A face made mostly of β-strands is a demanding thing to bind. Aromatic and aliphatic side chains lie among charges and amides, so a partner must cover the greasy patches while replacing the water it strips from their polar neighbours. That is the problem posed by this ChsH2 rubredoxin-like zinc ribbon domain-containing protein from Nitrososphaerota, which an 89-residue minibinder meets largely with strands of its own. All structures and outcomes here are computed predictions, and none comes from an experiment.

Target sequence: MNFESELAQGKFFIPECTVCEKIVWPPAEFCNNCMGTVSLKKGDFMGKILEYSVHNEAYFCIVEIENTFRIMAKISEKPHIGQDVKISKCGINNGNYFFQVN

Starting binder: MKKIEFEGFPFEYMPDFKVLITKVEKDEEDGEALYVRISKDNEIWVILDKGDVAFAFLYDEVPEELLEKYGDEIEEAAEVARKLRAELQ

This is the structural model for those sequences.
């Protein structure tokens, strides 16, 4: 499973168990539900803003991806609760993930 | 949104979601900002905003490099954030 390798190229693919089809988050090689192997799922995944904060015109939001797991992401324009968003930029630096949505 | 100066920290408060955020470092490097954010669920996040990208860490997952440089400041801001949260209940 190559989640961090793809993330380093700016590609957001979701880990999914090949046996039970559950999304595995945080990324892992084996599903904690059924011990099946995990592979990356490609697609346009939907996010929904659950809460946000602002400080000095910088917006940081908790985003629920595919109704399953949550990330913290930056957004450039003032958001609203329940807003549908998609990952517009992502990556990894020294093992630390970053996400932007729009 | 409400701006609240509390124990030396410039909080911004979102009352509808009970989210508080403040800047940790008063003398920040150009183009970077470090924040402590307490969520609706009382989760504390540390955010390193580099302008074009931002990294967010749960409080217990903050990288050692940030803790070595800003650990005392992060801890103080988190304590003050919890105190302000309690005052706003």
């Amino acid at each position: 499973m190559n989640f961090e390798s793809e993330l380093a190229q700016g590609k957001f693919f979701i880990p999914e168990c090949t046996v039970c089809e559950k999304i595995v988050w945080p990324p892992a090689e084996f599903c904690n539900n059924c011990m099946g192997t995990v592979s990356l799922k490609k697609g346009d995944f939907m996010g929904k803003i659950l809460e946000y904060s602002v400080h000095n015109e910088a917006y940081f939001c908790i985003v629920e991806i595919e109704n399953t797991f949550r990330i913290m992401a930056k957004i450039s324009e003032k958001p609203h609760i329940g807003q549908d968003v998609k990952i517009s930029k992502c990556g990894i630096n020294n093992g630390n993930y970053f996400f932007q949505v729009n | 949104m409400k701006k609240i100066e509390f124990e030396g920290f410039p909080f911004e408060y979102m009352p509808d979601f009970k989210v508080l955020i403040t800047k940790v470092e008063k003398d920040e490097e150009d183009g970077e900002a470090l924040y402590v954010r307490i969520s609706k669920d009382n989760e504390i996040w540390v955010i390193l905003d580099k302008g074009d990208v931002a990294f967010a860490f749960l409080y217990d997952e903050v990288p050692e490099e940030l803790l070595e440089k800003y650990g005392d400041e992060i801890e103080e801001a988190a304590e003050v954030a919890r105190k302000l949260r309690a005052e706003l209940q």

Each variant is made from the baseline, the best design so far, and compared with it. Edited residues always belong to the binder, and the residues they touch belong to the target.

The first variant changes lysine 23 to glycine and glycine 51 to glutamate. The lysine grazes target His55 and Asn56, while the glycine's backbone hydrogen-bonds to Lys74. The result scores far below the baseline, with no reliable placement on the target. The loop may need glycine's flexibility, or the strand may suffer from acquiring it.

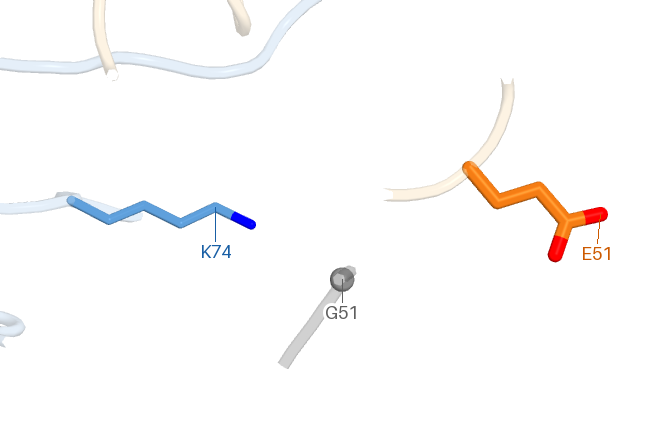
Glycine 51 to glutamate near target Lys74, laid onto the earlier pose, with the old side chain gray, the new one orange and the target blue. The close-ups each come from a single predicted structure, whose polar contacts are dashed; the discussion ignores those that don't recur across predictions.

Next come glutamate 12 to tryptophan and isoleucine 47 to lysine, at positions resting on target His55 and Phe60, respectively. Predicted binding is greatly reduced, and no convincing complex emerges. Burying a charge against Phe60 could be costly, though the bulky tryptophan may contribute.

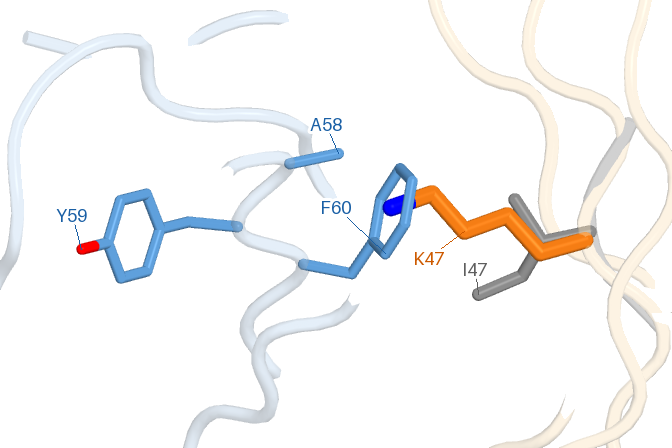
Isoleucine 47 to lysine, laid onto the earlier pose beside target Phe60.

Glutamate 12 to aspartate, lysine 23 to arginine and aspartate 49 to asparagine are conservative edits. The first two sit by target His55, and the third replaces a residue that lies against Phe60 and forms a salt bridge with Lys74. This variant is far inferior by the score. Binder Asp12 hydrogen-bonds to His55 and Arg23 stays peripheral, while Asn49 keeps a neutral hydrogen bond to Lys74. Losing the charge pair is a plausible cost.

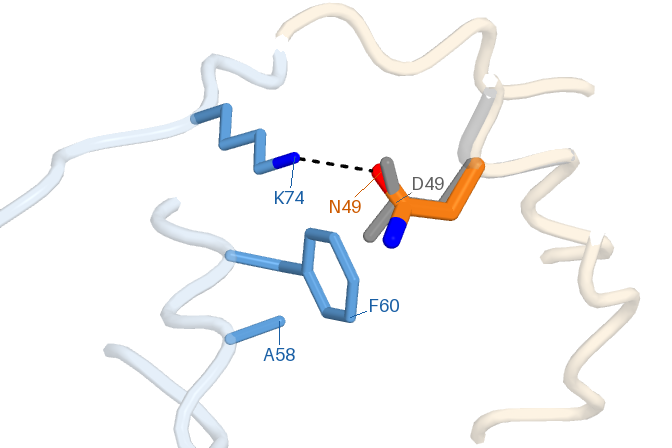
Aspartate 49 to asparagine, with target Ala58, Phe60 and Lys74.

Glutamate 12 to aspartate, beside target His55, now accompanies phenylalanine 55 to valine and phenylalanine 57 to leucine. Binder Phe55 spreads across target Asn93, Asn96, Tyr97 and Phe98, and binder Phe57 touches Asn96. The variant falls far below the baseline and has no dependable pose. Valine may be too small to cover that patch.

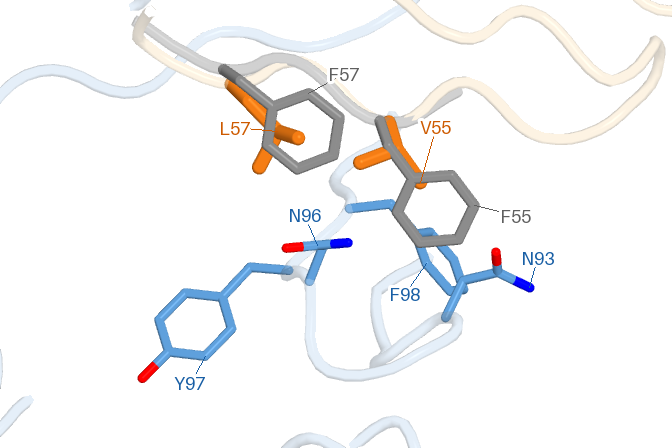
Phenylalanine 55 to valine and phenylalanine 57 to leucine, with target Asn93, Asn96, Tyr97 and Phe98.

Aspartate 41 to serine replaces the salt-bridge partner of target Arg70, while phenylalanine 55 to tryptophan enlarges the ring on the Phe98 patch. Predicted binding is sharply reduced. Binder Trp55 keeps the old neighbours and hydrogen-bonds to the Asn96 backbone, but Ser41 makes no lasting contact. The missing salt bridge is a suspect, though the larger ring is not cleared.

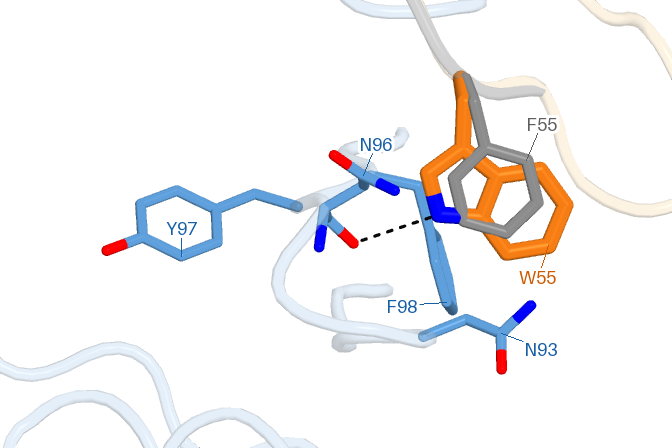
Phenylalanine 55 to tryptophan, with target Asn93, Asn96, Tyr97 and Phe98.

Arginine 37 to threonine is paired with phenylalanine 55 to asparagine, again on the Phe98 patch. The arginine forms a salt bridge with target Glu51, hydrogen-bonds to Ser53 and leans on Met72. This design scores far lower and cannot be placed with confidence. Both replacements probably lack the reach of the originals.

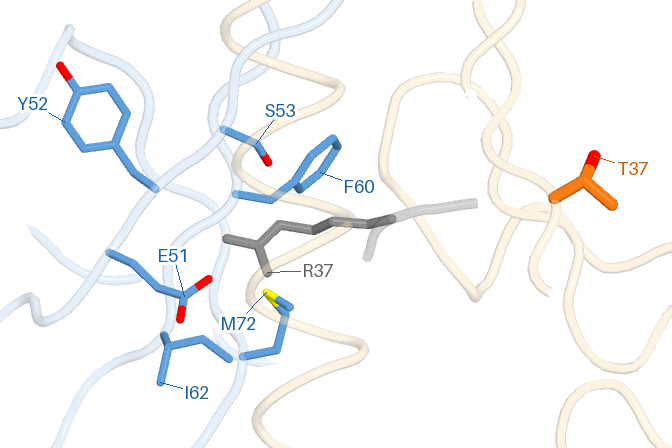
Arginine 37 to threonine, laid onto the earlier pose near target Glu51, Ser53 and Met72.

The next variant takes glutamate 12 to aspartate, phenylalanine 17 to histidine and isoleucine 47 to valine. The originals touch target His55, the Tyr52–Ile81 pair, and Phe60, respectively. It is inferior by the score. Binder Asp12 hydrogen-bonds to His55, His17 adds a hydrogen bond to the Tyr52 backbone, and Val47 still meets Phe60. The contacts offer no clear explanation.

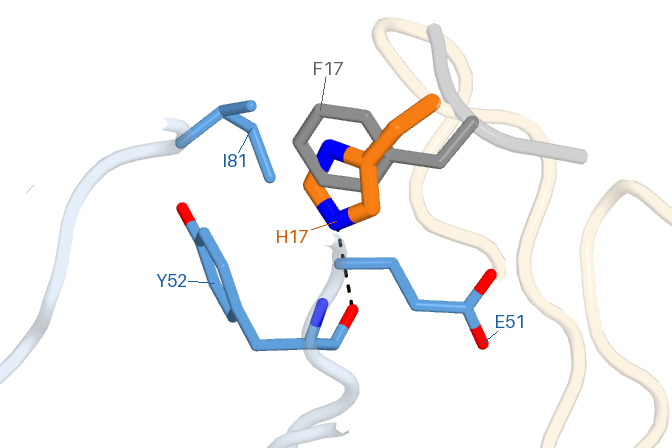
Phenylalanine 17 to histidine, with target Glu51, Tyr52 and Ile81.

Methionine 1 to lysine, isoleucine 21 to proline and tyrosine 35 to phenylalanine follow. The methionine touches target Val54, the isoleucine Ser53, His55 and Phe60, and the tyrosine His55 and Phe60. Predicted binding is much reduced. Binder Lys1 and Phe35 retain their partners, but Pro21 loses steady contact. Proline lacks a backbone NH and may also distort the strand.

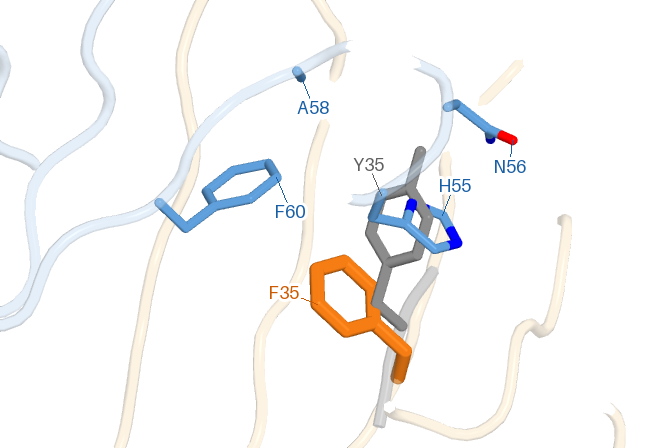
Tyrosine 35 to phenylalanine, with target His55 and Phe60.

Glutamate 12 to phenylalanine, valine 19 to isoleucine and phenylalanine 55 to methionine alter contacts with target His55, Glu51 and the Phe98 patch. The combination scores below the baseline. Binder Phe12 spreads over Val54, His55 and Asn56, Ile19 stays on Glu51, and Met55 no longer meets Tyr97. A flexible chain may cover the patch less well than a flat ring.

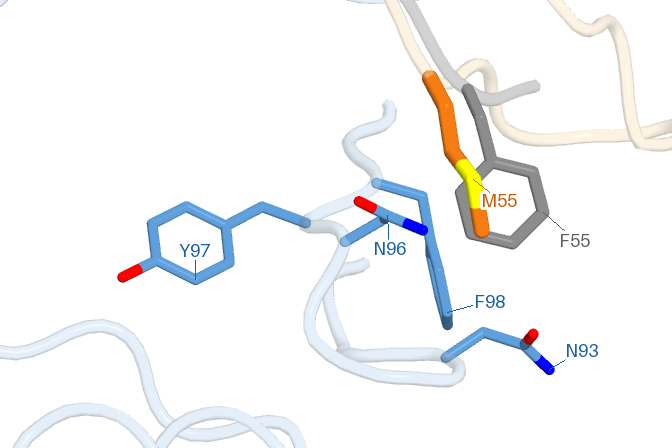
Phenylalanine 55 to methionine, with target Asn93, Asn96, Tyr97 and Phe98.

Isoleucine 47 to lysine, over target Phe60, returns with phenylalanine 55 to tyrosine, over Phe98. The pair is far inferior by the score, with no trustworthy pose. Both variants carrying this lysine behave alike, which suggests that charge is unwelcome here but leaves the tyrosine's effect unknown.

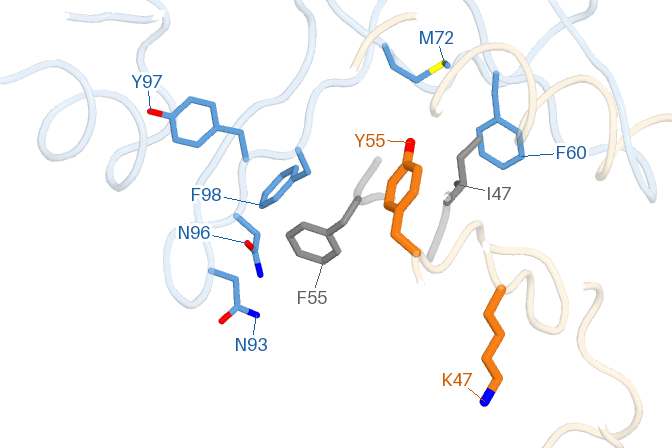
Phenylalanine 55 to tyrosine and isoleucine 47 to lysine, laid onto the earlier pose near target Phe60 and Phe98.

Methionine 14 to glutamine and valine 19 to proline change the residues against target Tyr52 and Glu51. Predicted binding is heavily reduced. Binder Gln14 stays on Tyr52, whereas Pro19 shifts to Ser53. Proline within a strand is again a likely liability, although the glutamine may share the cost.

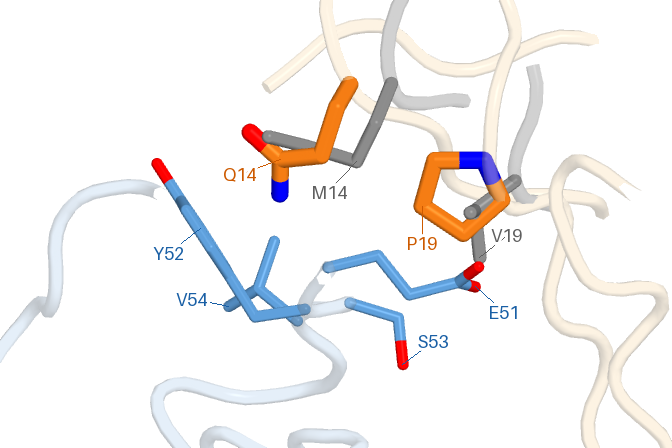
Methionine 14 to glutamine and valine 19 to proline, with target Glu51, Tyr52 and Ser53.

Glutamate 12 to tyrosine and lysine 23 to glutamate both lie by target His55, which the glutamate rests on and the lysine only brushes. Predicted binding is essentially unchanged, and the baseline stays. Binder Tyr12 packs against His55 and Glu23 remains marginal. These positions appear to tolerate quite different chemistry.

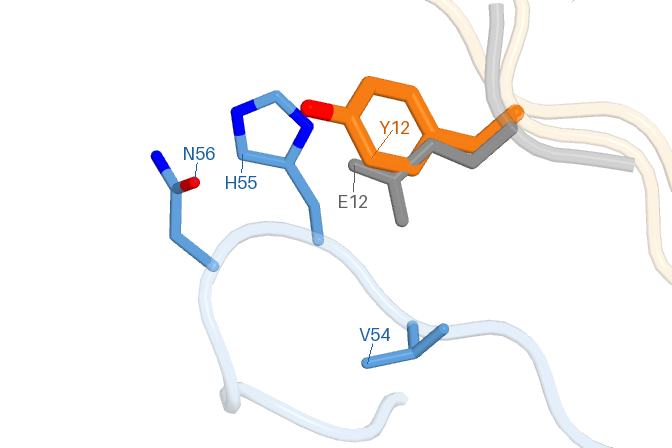
Glutamate 12 to tyrosine, with target Val54, His55 and Asn56.

Valine 19 to threonine and arginine 37 to isoleucine, both contacting target Glu51, join phenylalanine 55 to arginine on the Phe98 patch. The variant scores below the baseline. Binder Thr19 hydrogen-bonds to Glu51, Ile37 touches Phe60, and Arg55 retreats to Asn93, bonding to its backbone. These gains probably cannot repay the lost salt bridge and aromatic packing.

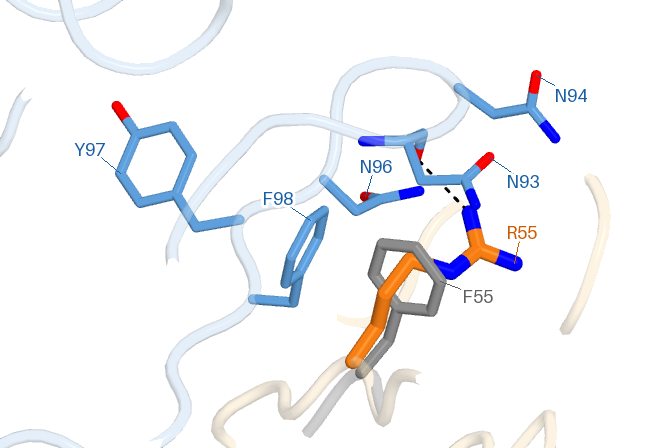
Phenylalanine 55 to arginine, with target Asn93, Asn96 and Phe98.

Glutamate 12 to phenylalanine and phenylalanine 55 to methionine, at target His55 and Phe98, recur with tyrosine 35 to glutamine, whose old ring covers His55 and Phe60. This is far inferior by the score, and the binder finds no settled position. The same pair kept a pose alongside Ile19, so losing the binder's Tyr35 ring is the likeliest added cost.

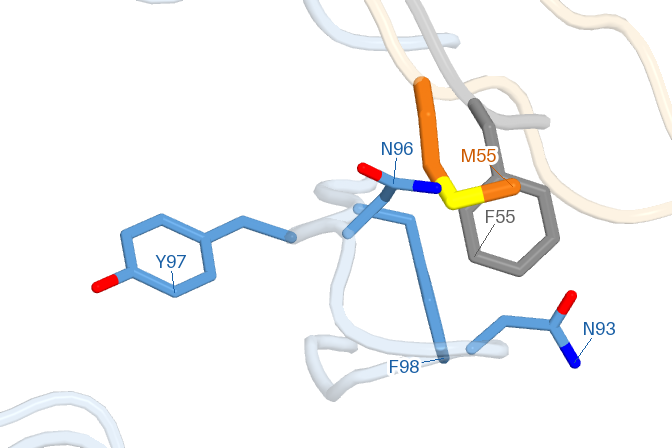
Phenylalanine 55 to methionine, with target Asn93, Asn96, Tyr97 and Phe98.

Aspartate 52 to histidine changes a residue whose backbone hydrogen-bonds to target Gln100, and phenylalanine 55 to glutamate puts an acid on the Phe98 patch. Predicted binding is reduced. Binder His52 makes only glancing contacts, while Glu55 hydrogen-bonds to Asn93 and Asn96 but leaves Tyr97 and Phe98. Satisfying the amides seems a poor exchange for covering the aromatic residues.

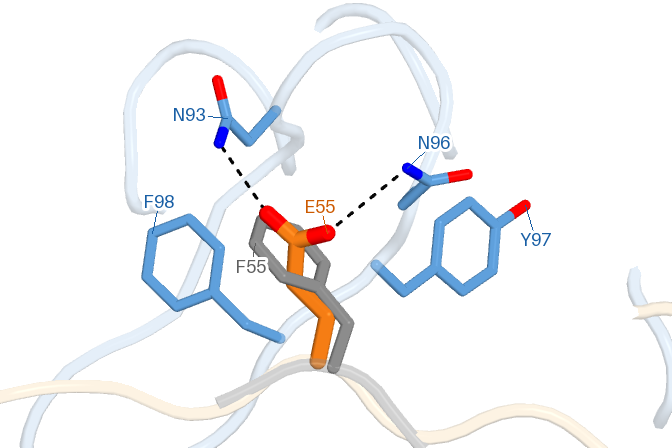
Phenylalanine 55 to glutamate, with target Asn93, Asn96, Tyr97 and Phe98.

Tyrosine 35 to isoleucine, arginine 37 to glutamine and alanine 54 to phenylalanine come together. The tyrosine covers target His55 and Phe60, the arginine pairs with Glu51, and the alanine sits against Lys74. The design scores far below the baseline, without a credible pose. A lost ring, a lost charge and crowding at the alanine's site could each contribute.

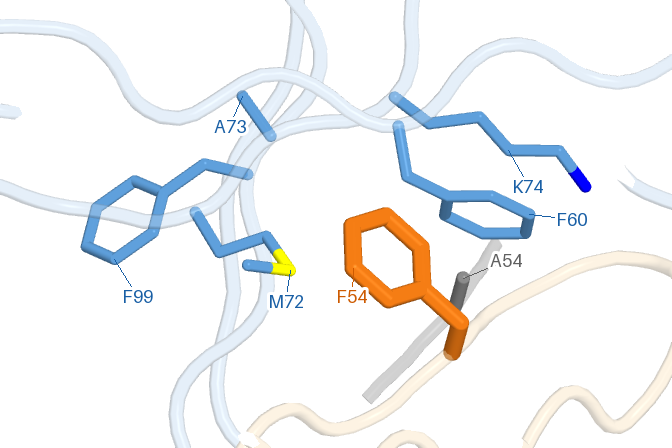
Alanine 54 to phenylalanine, with target Phe60, Met72 and Lys74.

Another variant combines glutamate 12 to asparagine, phenylalanine 17 to serine and phenylalanine 57 to leucine. The originals touch target His55, the Tyr52–Ile81 pair, and Asn96, respectively. It is superior by the score, and all three edits enter the baseline. Binder Asn12 hydrogen-bonds to the backbone of target Val54, Ser17 meets Glu51, and Leu57 stays on Asn96. The new hydrogen bond may help, though no edit is isolated; neither ring appears essential.

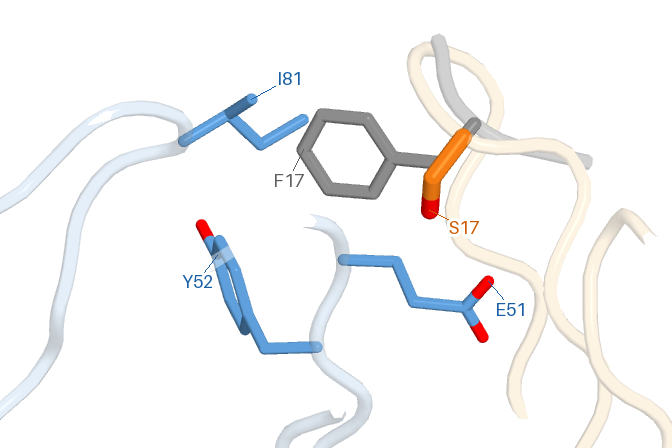
Phenylalanine 17 to serine, with target Glu51, Tyr52 and Ile81.

From this baseline come serine 17 to isoleucine, tyrosine 35 to histidine and tryptophan 45 to tyrosine. The serine touches target Glu51, the tyrosine His55 and Phe60, and the tryptophan Ile62 and Met72. Predicted binding is greatly reduced, and the placement becomes uncertain. The smaller rings may leave the central hydrophobic patch poorly covered.

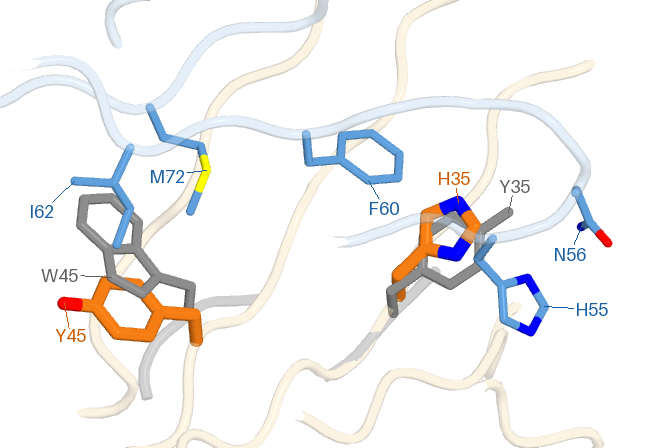
Tyrosine 35 to histidine and tryptophan 45 to tyrosine, with target His55, Phe60, Ile62 and Met72.

Asparagine 12 to serine and leucine 57 to methionine revisit the hydrogen bond to target Val54 and the contact with Asn96. The variant scores above the baseline, and both edits are kept. Binder Ser12 retains that bond and also packs against His55, while Met57 remains on Asn96. Nearby, binder Ala56 gains a backbone-to-backbone hydrogen bond with target Tyr97, and binder Pro63 reaches Asn96, although binder Phe55 loses its contact with Tyr97. A closer fit between the backbones may explain the gain, but either edit could be responsible.

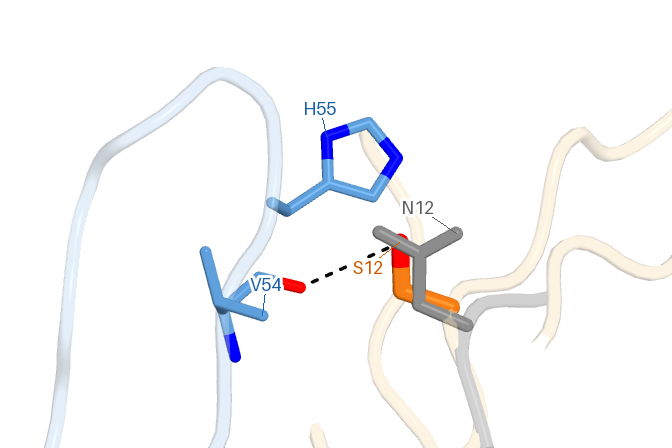
Asparagine 12 to serine, with target Val54 and His55.

This is the best design overall, scoring far above the start with a confidently predicted interface. It carries glutamate 12 to serine, phenylalanine 17 to serine and phenylalanine 57 to methionine.

Final binder: MKKIEFEGFPFSYMPDSKVLITKVEKDEEDGEALYVRISKDNEIWVILDKGDVAFAMLYDEVPEELLEKYGDEIEEAAEVARKLRAELQ

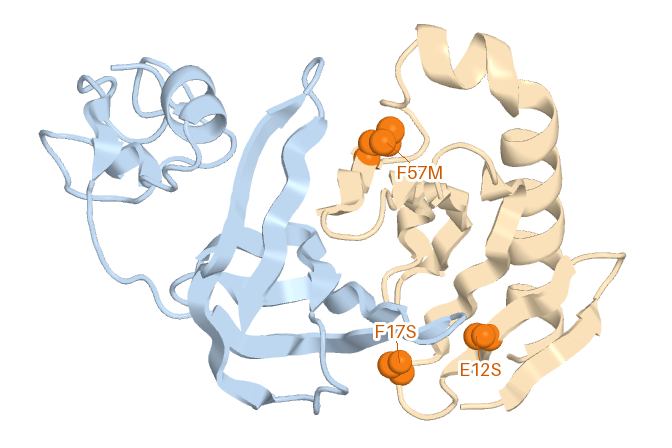
The final complex, with the target pale blue, the binder pale orange and side chains that differ from the start as orange spheres.

The predictions favor a hydrophobic centre bordered by matched charges, although combined edits make each assignment an inference. Binder Ile21, Tyr35, Trp45 and Ile47 cover the surface formed by target His55, Phe60, Ile62 and Met72. Binder Phe55 covers target Phe98 and the neighbouring asparagines, and every variant replacing it scores lower. Around these, binder Arg37, Asp41 and Asp49 pair with target Glu51, Arg70 and Lys74.

At the binder's edges, the favored choices are a small, neutral hydrogen-bonding residue at position 12 facing the target's Val54 backbone, serine at 17, and a nonpolar chain such as methionine at 57. The things to avoid in the binder are proline in the contacting strands, lysine at 47, loss of the ring at 35 or 55, and broken salt bridges, with caution also due for bulk at 51 or 54. An extra hydrogen bond is not enough to improve predicted binding in the variants that give up this packing or these charge pairs.